User: The target is a DUF3168 domain-containing protein: MAELIVPKPSVALAVQALIAGLPQTGLTGVFVSSKKPGTATGHRILPGKFIRVTRLNPGGMLNRVTDQAHLLFECWDDSGEGEKLANAARGVLRAASGQTIAGGFVRCAGDDNGPVEFPDPDVPSHDRYQFTVDLLISTN

The starting minibinder is: DDAEEADNERFLELFAKLNRELVAELARRGRPGTLTRRVYHPRLSDSDGEDVAAMPAGNVTVIMIRKGGTVTATATLSPQ

Co-folded model of the target and the binder:
Amino acid sequence: MAELIVPKPSVALAVQALIAGLPQTGLTGVFVSSKKPGTATGHRILPGKFIRVTRLNPGGMLNRVTDQAHLLFECWDDSGEGEKLANAARGVLRAASGQTIAGGFVRCAGDDNGPVEFPDPDVPSHDRYQFTVDLLISTN
Amino acid sequence: DDAEEADNERFLELFAKLNRELVAELARRGRPGTLTRRVYHPRLSDSDGEDVAAMPAGNVTVIMIRKGGTVTATATLSPQ
């Protein structure tokens, strides 16, 4: 019986890894989400540092208990520390290998690319750096 | 599109509200611990997958996860 493929909790796992690990790198106050904070109305102030986590490969399961997640991390910073933020986040994700986070055992964590700056025209107050991480996650 | 953007804004507004409320409650308790709040938000029930937001606030870390219309926010005050 085939079922609709539901997005795996890999994004929530990555967010939890980042929120736990980034303070240990000396970076505090970082907002981490699957959603980009709005640049809407003049009544909202963007976080000085924020990271969006996006899953790039829907349906990337290897089997019923193992997920191979290709994740994109977009890191915004308003104080000239965008590359520092992205490198710190990358280090946290790479160190997740061998850990259980949010109920998922991370069998390996690797990345293909270091952080690359891609300015966000919708967020002129911040620099934006991007990188990707591949996570192999086992769940029961 | 405009409907998806509105749903994203509702999700993040709920995060800001619950973050503020849970941080304040943990501050009133004044001891390490965890609070969990679940909220049903019918406007978000049509969204696929999960949304998540998290932010540290001093010794408190708040994480909120939406699955369908159900939103669960967990705030943890860590020991010193």

Advisor: All structures and outcomes here are computed predictions, untested by experiment.

User: What does N8E+G49Y+M55E do?

Advisor: Binder Asn8, in the first helix, hydrogen-bonds to target Lys35. Met55, in the second strand, rests on target Gly29 and Phe31, and loop residue Gly49 has no steady contact. The mutant is expected to be a weaker binder. Glu8 loses the hydrogen bond and Glu55 loses target Gly29, and either loss may matter.

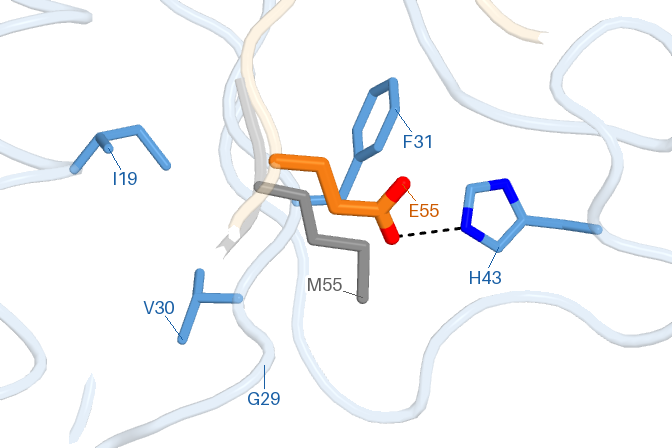
M55E near target Gly29 and Phe31, with the old side chain gray, the new one orange and target residues blue. Dashes in these pictures mark polar contacts in a single prediction; some don't hold up in repeat predictions, and the text doesn't count them.

User: And E9W+V52Y?

Advisor: Helical Glu9 grazes target Ala40. Val52, in the second strand, sits against target Val11, Ala12 and Val15, while its backbone bonds to target Ser33 and Ser34. The pair is predicted to weaken binding greatly. Trp9 reaches target Arg44, and Tyr52 keeps the backbone bonds but loses target Val15. Its ring may be too large for this hydrophobic patch.

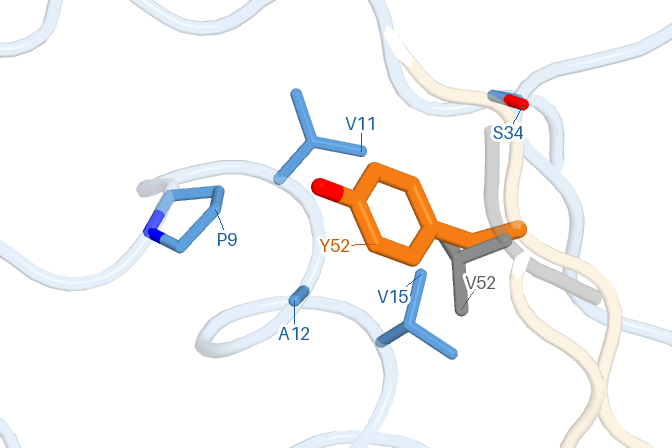
V52Y beside target Val11, Ala12 and Val15.

User: What about F11I+E50D?

Advisor: Helical Phe11 lies against target Lys35, and loop residue Glu50 brushes target Pro9, Ala12 and Ser34. A much weaker binder is expected. Ile11 hardly reaches Lys35, and binder Leu12, Phe15 and Met55 also lose contacts, despite gains at Asp51 and Ala53. The Phe11 ring may help seat the helix.

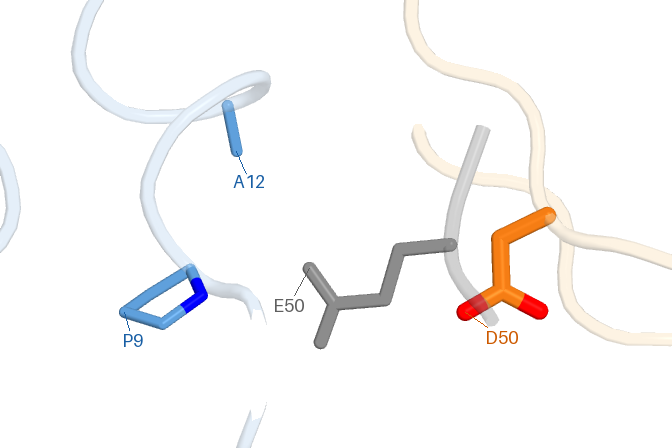
E50D near target Pro9 and Ala12.

User: How does E50H+V52L+I65Q fare?

Advisor: Glu50 skims the target and Val52 fits against its helix, while Ile65, in the binder's third strand, lightly touches target Ala12 and Gln16. These mutations are predicted to weaken binding sharply. The mutant cannot be placed reliably, so its contacts are unknown. Leucine might crowd the space that valine fills.

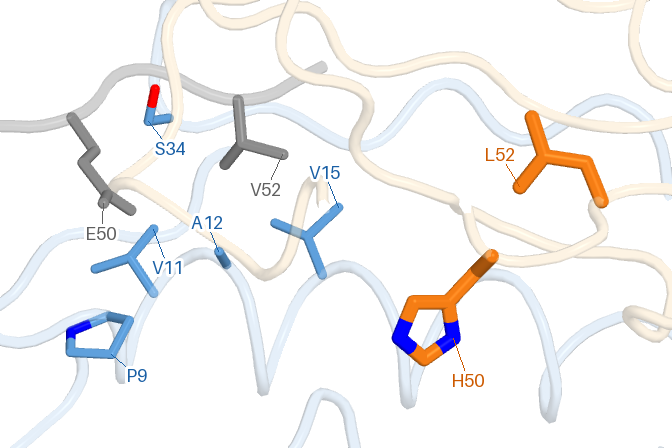
V52L+E50H overlaid on the reference pose, near target Pro9, Val15 and Ser34.

User: And V52L+T61Y+I65V?

Advisor: Alongside Val52 and Ile65, which face the target helix, this changes third-strand Thr61, which contacts target Ile19. The result is expected to be a far weaker binder, with no dependable pose. V52L is a shared suspect with the previous mutant, but neither isolates it.

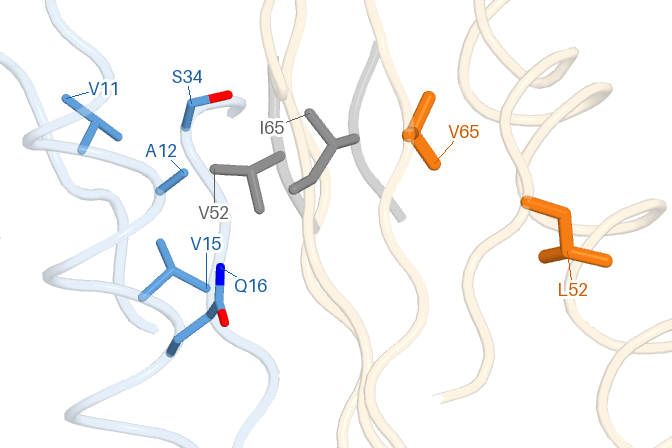
V52L+I65V overlaid on the reference pose, near target Ala12, Val15 and Gln16.

User: What happens with E50T+I65K?

Advisor: Both original residues only graze the target, around its Ala12. The mutations are predicted to weaken binding. Thr50 brushes target Pro9 and Ser34, and Lys65 brushes target Ala12, Gln16 and Ala102. Such faint contacts do not explain the decline.

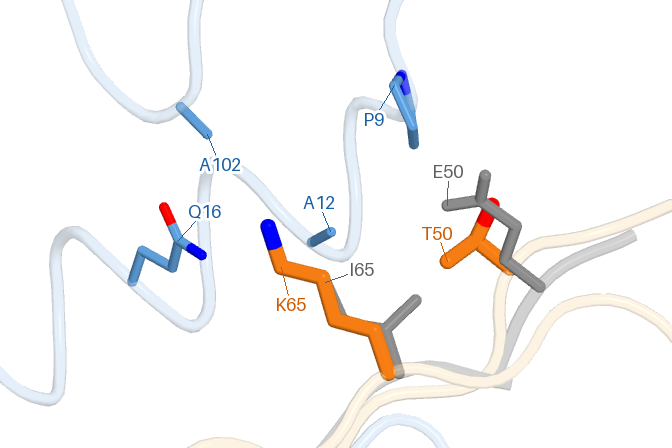
E50T+I65K near target Pro9, Ala12, Gln16 and Ala102.

User: What about V52N+A54E+T61W?

Advisor: Val52 covers the patch around target Val15, while Ala54 and Thr61 meet target Ile19. Ala54, in the second strand, also pairs its backbone with target Val32. This is expected to be a much weaker binder, and its placement is uncertain. Polar groups on a hydrophobic surface are a plausible cause, as is tryptophan's bulk.

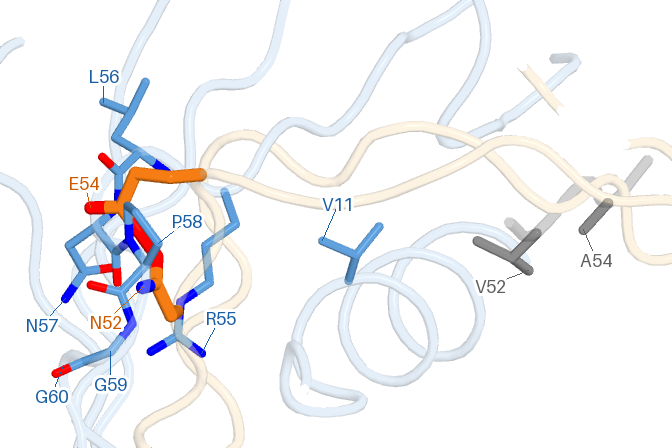
V52N+A54E overlaid on the reference pose, with target Val11, Arg55 and Leu56.

User: And M55I+T61R?

Advisor: Met55 touches target Gly29 and Phe31, and Thr61 touches target Ile19. Binding is predicted to weaken. Arg61 retains Ile19, but Ile55 keeps only Phe31, and contacts shift elsewhere. Shorter, branched isoleucine may cover the target strand less well.

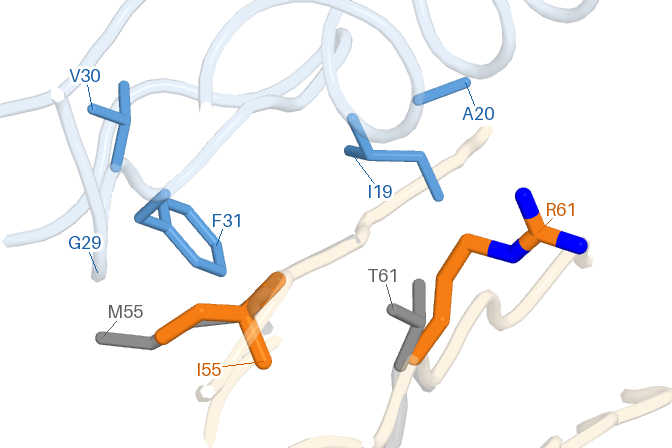
M55I+T61R beside target Ile19, Gly29 and Phe31.

User: How does A16E+M55Y fare?

Advisor: Helical Ala16 has no lasting contact, while Met55 spans target Gly29 and Phe31. The mutant is expected to be a stronger binder and replaces the starting design as the reference. Tyr55 covers target Gly29, Val30 and Phe31, probably because a broad ring suits this strand. Glu16 grazes target His43 and Arg44, so charge attraction could contribute.

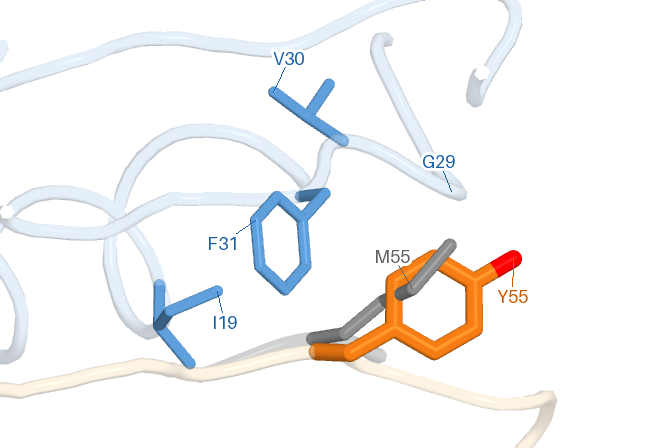
M55Y beside target Gly29, Val30 and Phe31.

User: What does F15I+Y55L do?

Advisor: Helical Phe15 and the newly added Tyr55 both lean on target Phe31. Replacing them is predicted to weaken binding greatly. No reliable pose emerges, but aliphatic side chains may be poor substitutes in this aromatic cluster.

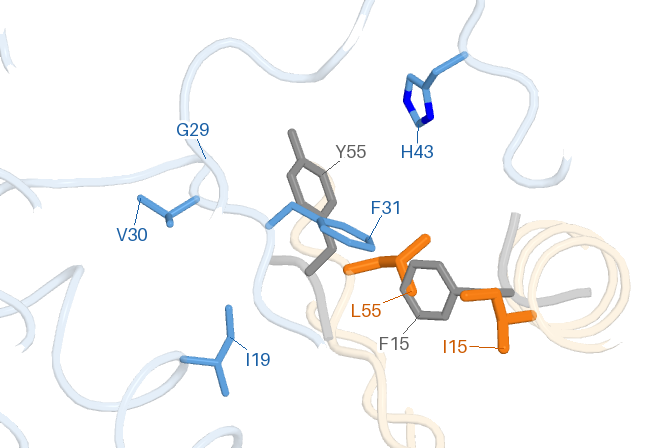
Y55L+F15I near target Gly29, Val30 and Phe31.

User: And S45D+S78T?

Advisor: Both serines occupy binder loops without steady target contact. Predicted binding is essentially unchanged, so the reference stays. Neither replacement engages the target, which probably explains the indifference.

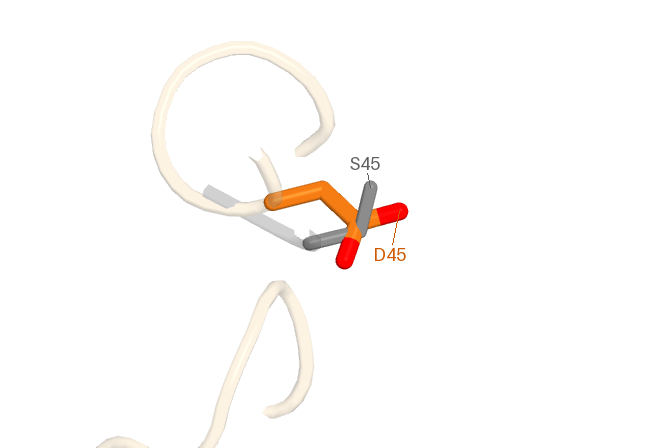
S45D, with no target residue close enough to show.

User: What about F11L+E50D+A54L?

Advisor: In the reference, binder Phe11, Glu50 and Ala54 contact target Lys35, Pro9 and Ile19, respectively. A far weaker binder is expected, and it has no trustworthy placement. Leu54 may crowd the paired strands, though the earlier mutant at positions 11 and 50 also fares badly without it.

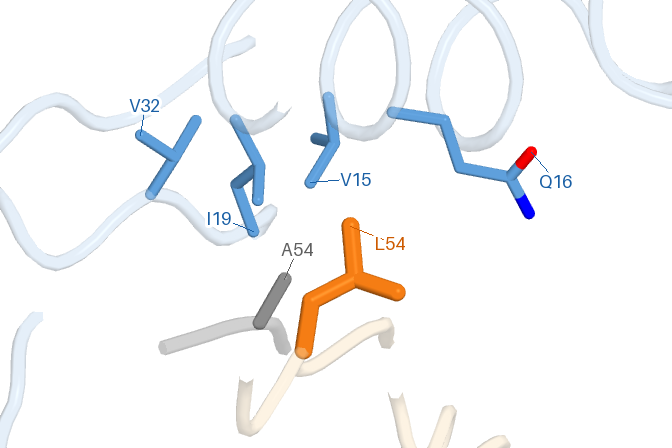
A54L among target Val15, Gln16, Ile19 and Val32.

User: What happens with N8M+A54E+Y55N?

Advisor: Asn8 bonds to target Lys35, Ala54 pairs with target Val32, and Tyr55 covers the same target strand. The combination is predicted to weaken binding severely. New contacts cannot be assigned, but losing a hydrogen-bonding group and a ring while putting charge near target Ile19 could all hurt.

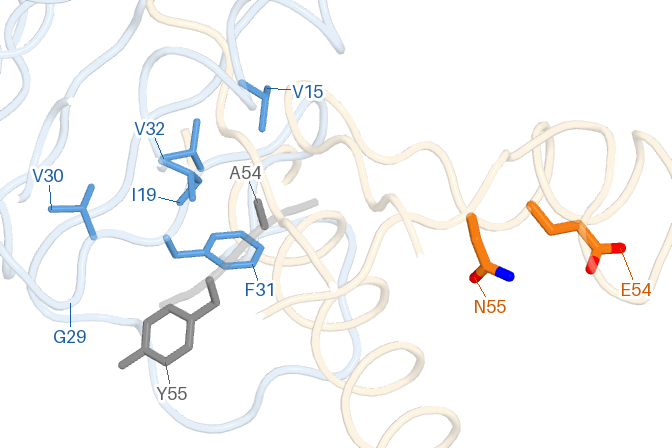
A54E+Y55N overlaid on the reference pose, near target Ile19, Phe31 and Val32.

User: And P56N+P79A?

Advisor: Pro56, in the second strand, touches target Ile19, while loop residue Pro79 has no stable contact. This pair is predicted to strengthen binding, and the mutant becomes the reference. Asn56 keeps Ile19, adds target Pro23 and forms a backbone hydrogen bond with target Gly29, though binder Val52 loses target Val11. Unlike proline, asparagine has a backbone NH, which may let the strand pairing extend. Ala79 gains no contact.

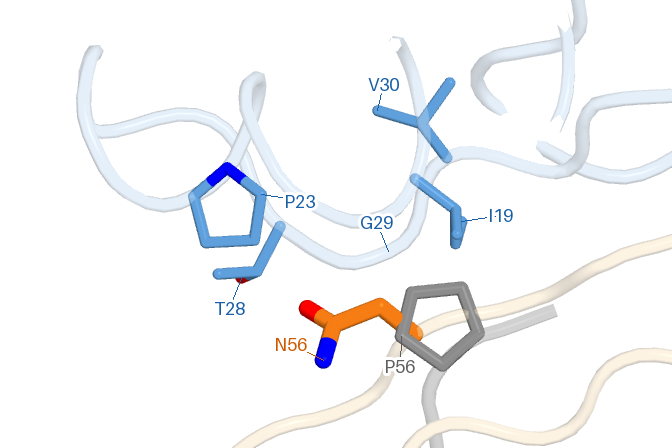
P56N beside target Ile19, Pro23 and Gly29.

User: How does A3E+R37K+G69D fare?

Advisor: These sit in the binder's first helix, first strand and a loop, none steadily touching the target. The mutant is expected to be a stronger binder and becomes the reference. The new residues make no steady contact either, and binder Leu12 loses target Phe31, so the contacts leave the gain unexplained.

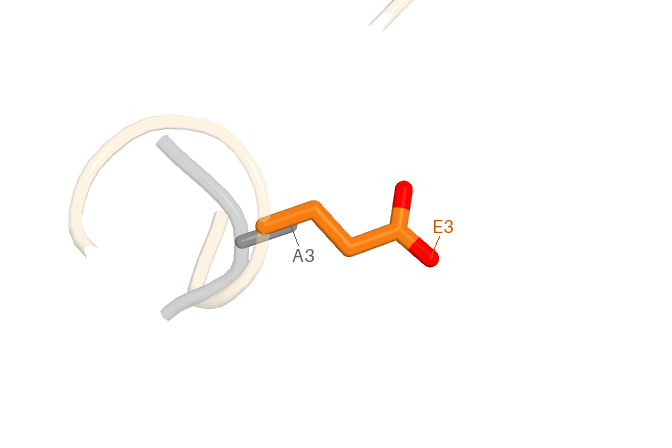
A3E, with no target residue near enough to draw.

User: What about E50I+A54L?

Advisor: Glu50 now rests on target Val11 and makes a backbone hydrogen bond to target Ser34. Ala54 still meets target Ile19 and Val32. Binding is predicted to weaken greatly, with no credible pose. Leucine may again be too large at position 54, although losing the Glu50 charge could also matter.

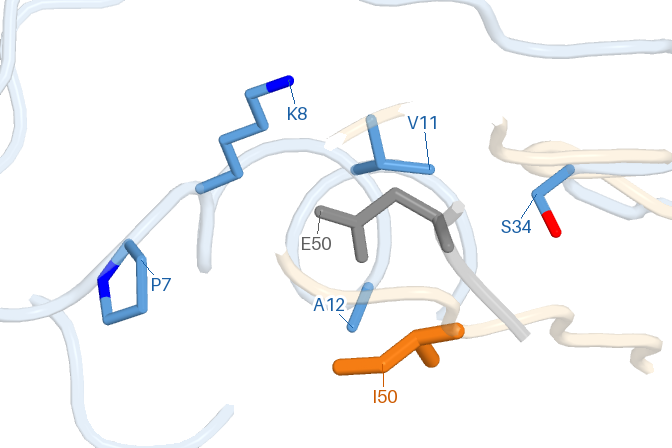
E50I overlaid on the reference pose, near target Val11, Ala12 and Ser34.

User: Which design is best overall?

Advisor: The one carrying A3E+A16E+R37K+M55Y+P56N+G69D+P79A, which is expected to be a much stronger binder than the start and has a confidently modelled interface.

Its sequence is: DDEEEADNERFLELFEKLNRELVAELARRGRPGTLTKRVYHPRLSDSDGEDVAAYNAGNVTVIMIRKGDTVTATATLSAQ

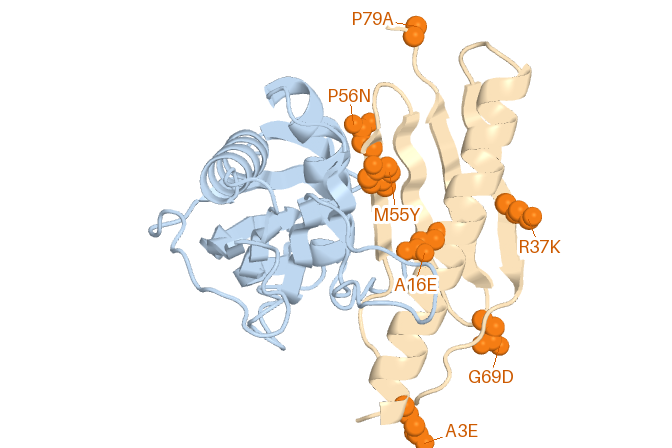
The final complex, with the target pale blue, the binder pale orange and mutated side chains as orange spheres.

User: What does this target want from a binder?

Advisor: The predictions favor a binder strand whose backbone pairs with target Ser34, Val32 and Gly29 through positions 52, 54 and 56. They favor compact hydrophobic Val52 and Ala54 against target Val15 and Ile19, aromatic Tyr55 and Phe15 around target Phe31, and asparagine over proline at 56. Binder Asn8, Phe11, Leu12 and Asp51 surround target Lys35 with a hydrogen bond, nonpolar packing and a salt bridge, while binder Thr61 and Ile63 rest on the target helix.

They disfavor bulky or polar replacements at 52 and 54, removing the rings at 11, 15 and 55, and replacing Asn8 or Glu50. Since every mutant combines mutations, these preferences at individual positions remain inferences.